Mutating a minibinder against a CHCC-type zinc finger protein

The surface in question was a patch of short strands and adjoining loops, rich in histidine, proline and tyrosine, on a zinc finger CHCC-type domain-containing protein from Alphaproteobacteria. Every structure and outcome here was a model's prediction, and none was tested at the bench.

The target sequence, possibly one domain of the protein: MLECTSLYQNNKGETLEKLPKITNDEGKKRIVISYKKFNCLGASPPHDHPHIYLDMGEKEDIICPYCGTNFEYKA

The starting 76-residue minibinder: GPYPPSDMMEIPNLPKAAAEKLVDRLEALGLDFTADWNPSDDSDDDGTVTLDIKANTPEDLHGIYEIWKEVKAEAS

The two are predicted to dock like this:
């Protein structure tokens, strides 16, 4: 039995739907972005992996555990 | 570390049956999740479900990925 509930807000008041969604259809090893919070889709649908929320925190980079893309922050 | 501080993932637009299967598997793994049901105005359409899943370990991320592959193959 599926138990549907209210919307779940990720990251203390932010929703996953409102963060930037990034794809790596070209298969780049590294993507430079100007923000630290985002969703990685891997590839464009229907070839996407689960949309994983990534937050670099105080770091300047993060690697997606599903597709291996290295996202680097540069303001 | 091998997994950065990522603790959330989202699987959008699941058919209800696929979401129920995924929920059963997530419960078996002891993972925290929330399901948002988007009902349809059409009585023949159960709508869709979006799952937000909290992973605690790299093993959880792998387990979620394997379950997702199984569910996606059945839904697509």
């Amino acid at each position: 039995m599926l138990e549907c509930t209210s919307l779940y807000q990720n990251n203390k008041g932010e929703t996953l739907e409102k963060l930037p969604k990034i794809t790596n259809d070209e298969g780049k090893k590294r993507i430079v972005i100007s923000y630290k919070k985002f969703n990685c889709l891997g590839a464009s649908p229907p070839h996407d992996h689960p949309h994983i929320y990534l937050d670099m925190g105080e770091k300047e980079d993060i690697i997606c555990p599903y597709c291996g893309t290295n996202f680097e922050y540069k303001a | 570390g091998p997994y950065p501080p990522s603790d959330m993932m989202e699987i959008p637009n699941l058919p209800k049956a696929a979401a129920e299967k995924l929920v059963d598997r997530l419960e078996a793994l002891g993972l925290d999740f929330t399901a948002d049901w988007n009902p349809s105005d059409d009585s023949d359409d159960d709508g869709t479900v979006t799952l937000d899943i909290k992973a605690n370990t790299p093993e959880d991320l792998h387990g979620i990925y394997e379950i997702w592959k199984e569910v996606k193959a059945e839904a697509s």

The start had no dependable predicted placement on the target. Each step mutated the incumbent, meaning the best design so far, and was compared with it. All mutations were in the binder.

Step 1. Strand 2 mutation D36G and helix 2 mutation K72E together weakened predicted binding. Neither version docked convincingly, so contacts offered no explanation, although glycine is generally a poor strand former.

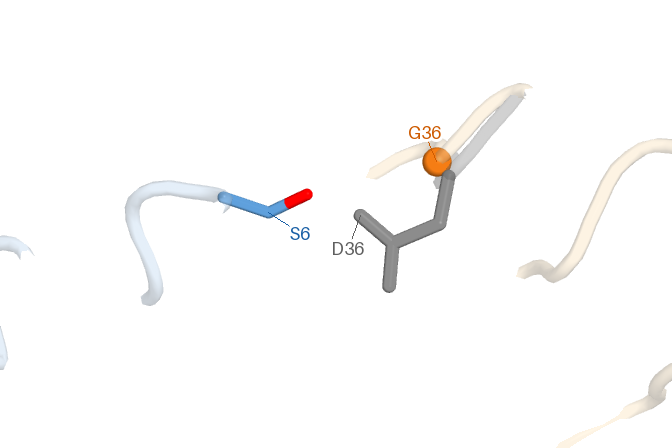
D36G near target S6, with the old binder overlaid on the new pose; close-ups show the old side chain in gray, the new in orange and target residues in blue. Throughout, dashed lines are the polar contacts of just the one model drawn; the description keeps to bonds found in a majority of the models.

Step 2. With P4R, E10N, L61F and Y65F in place, the target was predicted to be engaged worse than by the incumbent. These spanned the N-terminal loop, strand 1 and helix 2. Docking stayed uncertain, and none could be singled out.

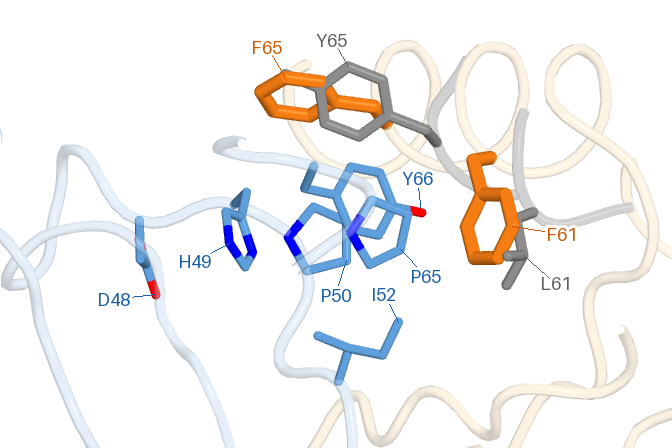
L61F and Y65F with target D48, H49, P50, I52, P65 and Y66.

Step 3. When W37F was modeled, the complex was essentially unaffected. The smaller aromatic ring in strand 2 left the placement unresolved, and the start remained the incumbent.

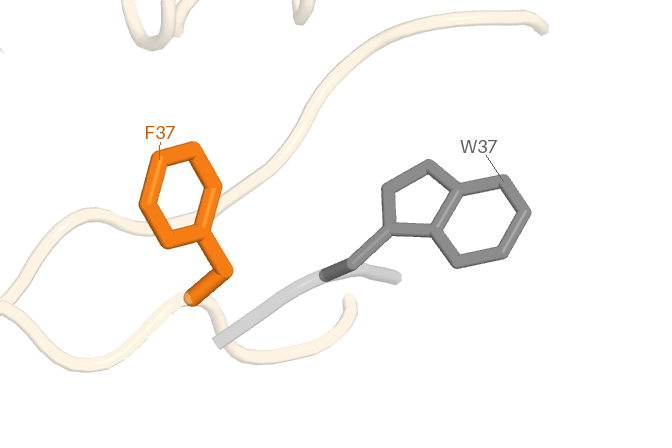
W37F, with the old binder overlaid on the new pose and no target residue near enough to draw.

Step 4. Helix 2 mutation L61P weakened predicted binding. There were no reliable contacts to compare, but proline lacks the backbone NH used in helical hydrogen bonds and may have disturbed the helix.

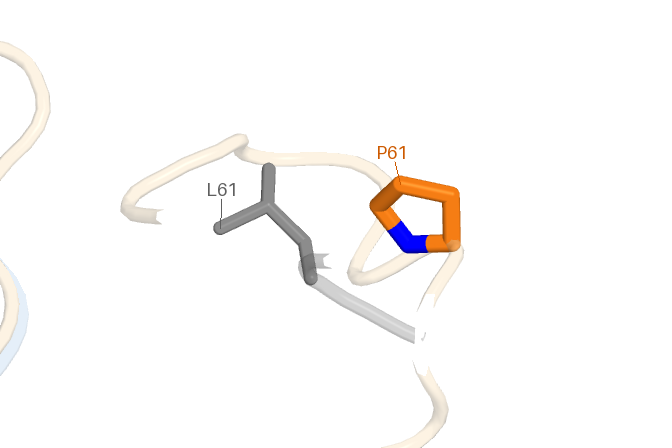
L61P, with the old binder overlaid on the new pose and no target residue in range.

Step 5. With V49A in a loop and I64Q in helix 2, modeled engagement was poorer than the incumbent's. Both gave up branched hydrophobic side chains, possibly loosening the binder's fold, but no trustworthy interface emerged to explain the result.

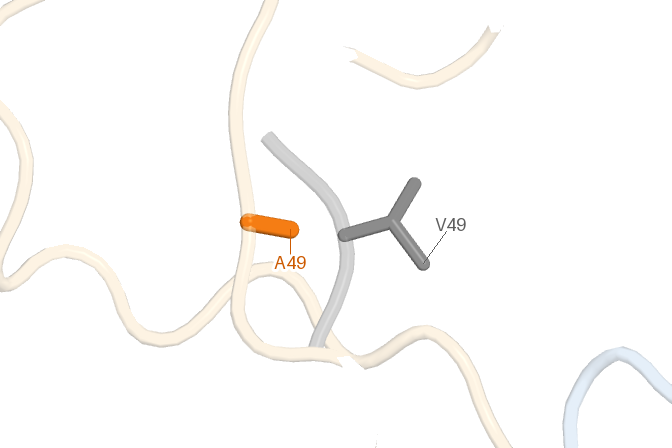
V49A, with the old binder overlaid on the new pose and no target residue nearby.

Step 6. When L61I was modeled, the complex was about as stable as before. Isoleucine preserved leucine's size and hydrophobicity, which perhaps explained why it fared better than proline. The placement was still unsettled, and leucine stayed.

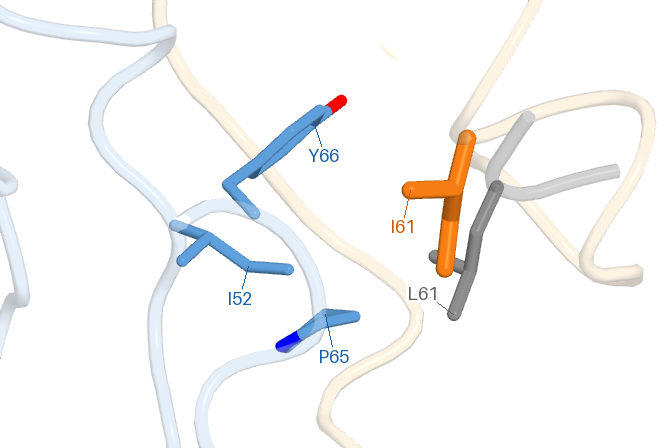
L61I with target I52, P65 and Y66.

Step 7. N-terminal loop mutation S6A strengthened predicted binding and was carried forward. The binder now had a credible docked position, with its M8 against target L16 and hydrogen bonded, backbone to backbone, to target Y53. A6 itself made no consistent contact, so the benefit of removing the hydroxyl was presumably indirect.

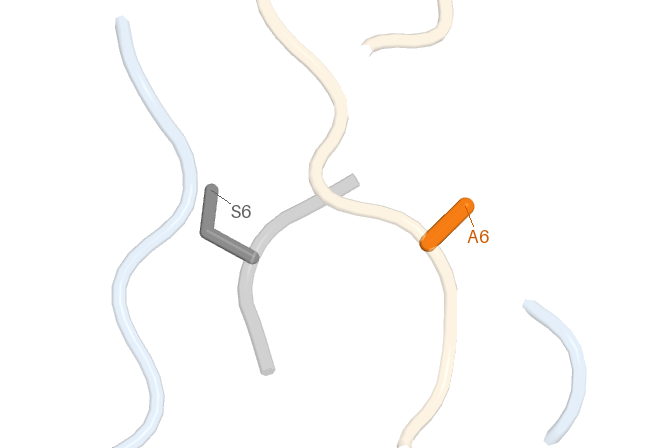
S6A, with the old binder overlaid on the new pose and no target residue close enough to show.

Step 8. With Y3L and M8L in place, the target was predicted to be engaged better than by the incumbent, and both were kept. Loop position 3 had no lasting contact either way. In strand 1, L8 retained the contact with target L16 and the backbone bond to Y53, and also leaned against Y53. The binder shifted, and its E10 gained packing and a hydrogen bond with that tyrosine.

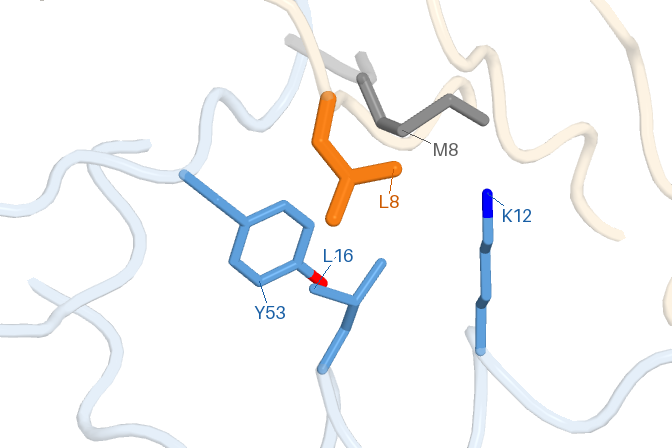
M8L with target K12, L16 and Y53.

Step 9. When the reversion L8M was modeled, the complex was destabilized. Methionine met the same target residues, L16 and Y53, and kept the backbone bond, although the binder moved. The contacts did not explain the difference, but this isolated leucine as the better choice in this background.

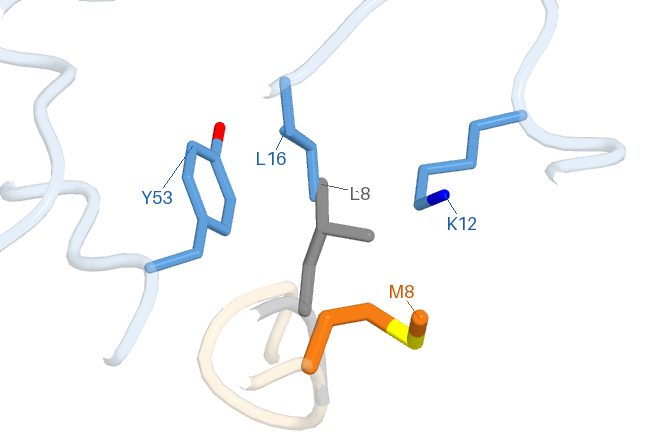
L8M with target K12, L16 and Y53.

Step 10. Loop mutation N56A strengthened predicted binding and joined the incumbent. Neither side chain touched the target consistently. The binder shifted, and its E10 lost the hydrogen bond and packing with target Y53, so the contacts left the gain unexplained.

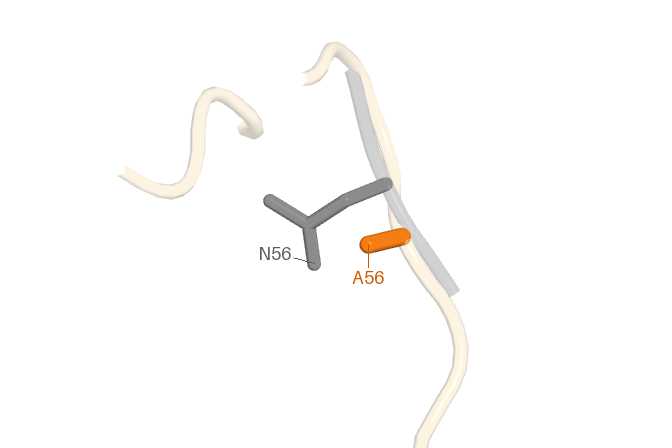
N56A, with no target residue within drawing range.

Step 11. With L8M and A17D in place, modeled engagement was far worse than the incumbent's. Binder L8 had held target L16 and Y53, while A17 in helix 1 had no regular target partner. The variant no longer docked reliably and was dropped.

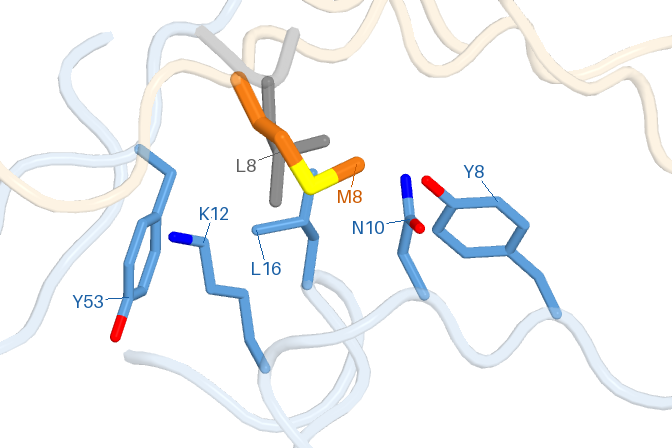
L8M with target Y8, N10, K12, L16 and Y53.

Step 12. When L8M alone was modeled, the complex was greatly destabilized. The defined placement disappeared again, so A17D had not been needed for the previous collapse. In this background, leucine's more compact, less flexible side chain apparently helped seat strand 1 against target L16 and Y53.

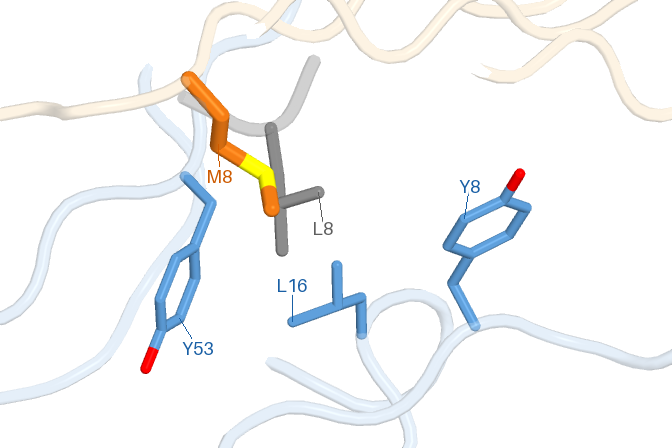
L8M with target Y8, L16 and Y53, the variant overlaid on the earlier design's pose.

Step 13. Loop mutation D7T and strand 2 mutation A35V strengthened predicted binding, and both were retained. Binder D7 had lacked a steady partner, whereas T7 rested against target I52. A35 had only grazed target L2 and E3, whereas V35 sat against L2. Binder D36 also ceased to lie near the similarly negative target E3. Added hydrophobic contact and reduced repulsion were plausible causes, but the mutations' shares could not be separated.

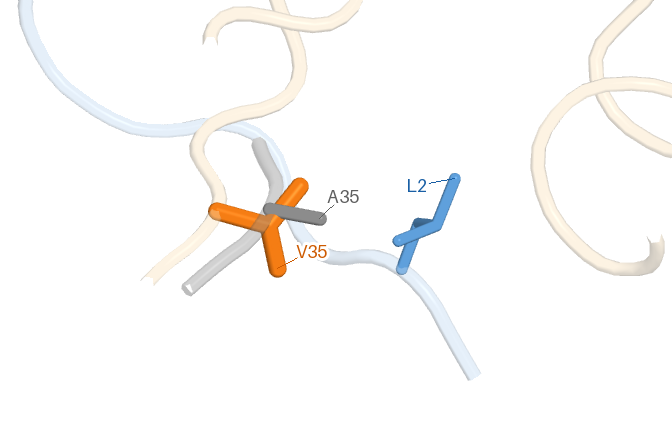
A35V with target L2.

Step 14. With L8M, L29K, D32N and T50E in place, the target was predicted to be engaged better than by the incumbent, and all four were adopted. Binder L8 had by now been lying against target Y8, N10 and Y53; M8 kept only Y53, including the backbone bond. E50 in strand 3 gave up threonine's contact with target Y8, while positions 29 (helix 1) and 32 (a loop) stayed out of steady contact.

The binder repositioned, bringing its P4 onto target I62 and P65, and its A6 onto target I52, which binder T7 and M9 left. Binder E10 also escaped the like charge of target E17. No single mutation earned the credit, but methionine's acceptability evidently depended on its background.

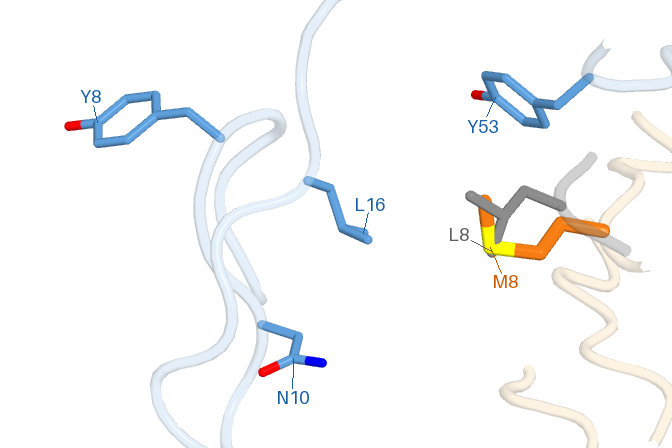
L8M with target Y8, N10, L16 and Y53.

Step 15. When P4V and L61N were modeled, the complex was severely destabilized. Binder V4 lost proline's hold on target I62 and P65. N61 traded leucine's contact with target I52 for packing and a hydrogen bond with Y66. That polar bond apparently could not repay the lost hydrophobic contacts, though either mutation might have dominated.

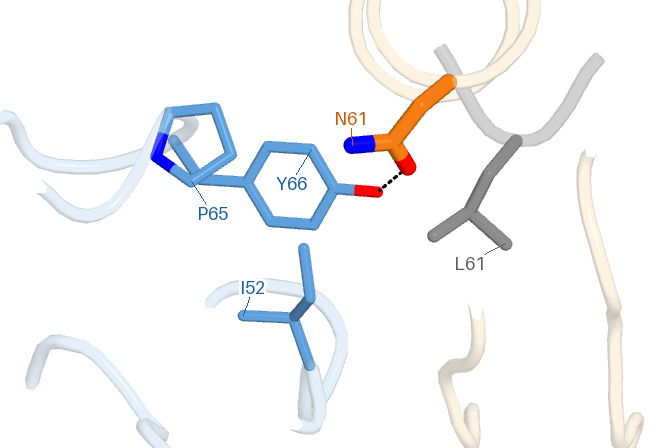
L61N with target I52, P65 and Y66.

Step 16. Helix 2 mutations L61V and W68L sharply weakened predicted binding. Binder L61 had covered target I52, and W68 had lain against target H49 and P50. With both shortened, no convincing placement remained. Hydrophobicity alone seemed insufficient without the reach or ring surface, but the two effects were not separated.

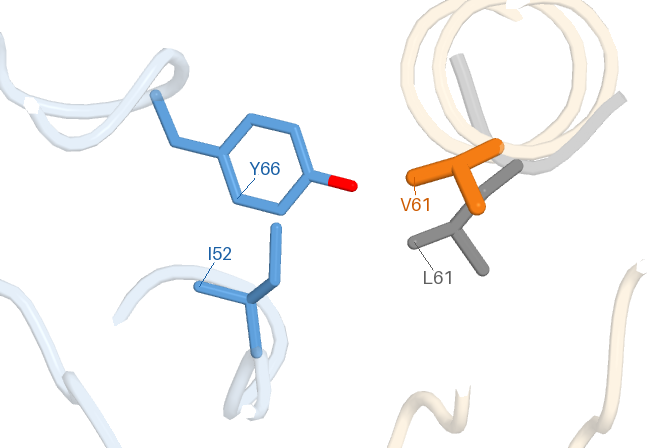
L61V with target I52 and Y66, the variant overlaid on the earlier design's pose.

Step 17. With M8W in place, modeled engagement was poorer than the incumbent's. Tryptophan kept the packing and backbone bond with target Y53 and also reached target Y8 and L16. However, binder E10 lost the hydrogen bond and packing with Y53 that it had regained in the incumbent. The bulky ring may have displaced its neighbor, although step 10 had tolerated the same loss.

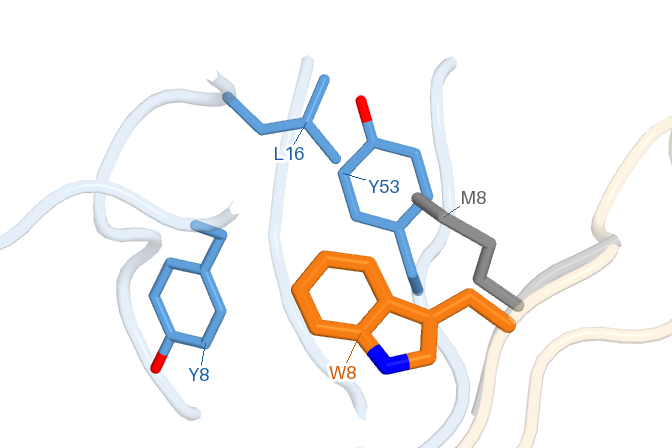
M8W with target Y8, L16 and Y53.

Step 18. When K72V was modeled, the complex was practically unaffected. The lysine in helix 2 had merely brushed target P46, and valine made no consistent contact, suggesting a peripheral position. The incumbent stood.

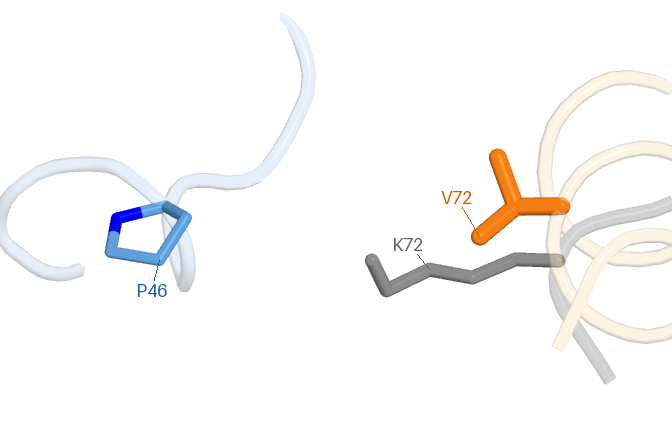
K72V with target P46.

The best design was therefore that of step 14, carrying Y3L, S6A, D7T, L29K, D32N, A35V, T50E and N56A, with position 8 back at methionine. It had a confidently modeled interface and far better predicted binding than the start.

Its sequence: GPLPPATMMEIPNLPKAAAEKLVDRLEAKGLNFTVDWNPSDDSDDDGTVELDIKAATPEDLHGIYEIWKEVKAEAS

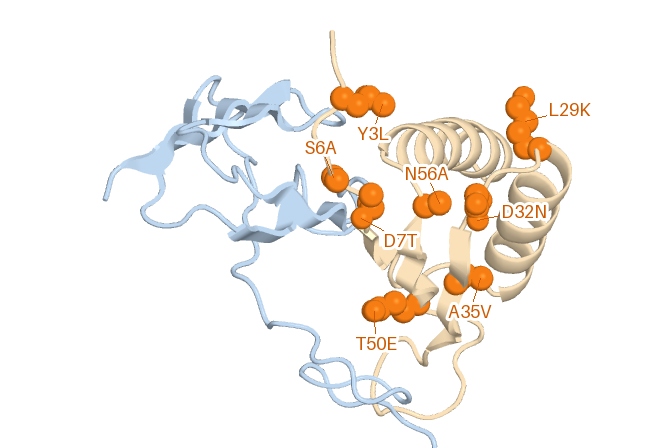
The whole final complex, with the target in pale blue, the binder in pale orange and side chains that differ from the start as orange spheres.

For this target, the predictions favored a binder strand laid alongside the target's own, with backbone bonds from binder M8 to target Y53 and from binder E10 to target H51. Position 8 suited a medium hydrophobic side chain, leucine or methionine depending on background. Glutamate at 10 added a salt bridge to target K21 and a hydrogen bond to Y53, though it was never varied alone.

Around that strand, the models favored nonpolar and aromatic cover. Binder P4 met target I62 and P65, and a small A6 shared target I52 with binder L61. Binder M9 and Y65 lay against target P50 and Y66, I11 against P50, P12 against H51, and the broad ring of W68 against H49 and P50.

The predictions argued against tryptophan at binder position 8, proline at 61, and changing L61 together with P4 or W68. They also hinted at keeping acidic side chains away from target E3 and E17, and gave no reason to prefer a mutation merely because it added contacts.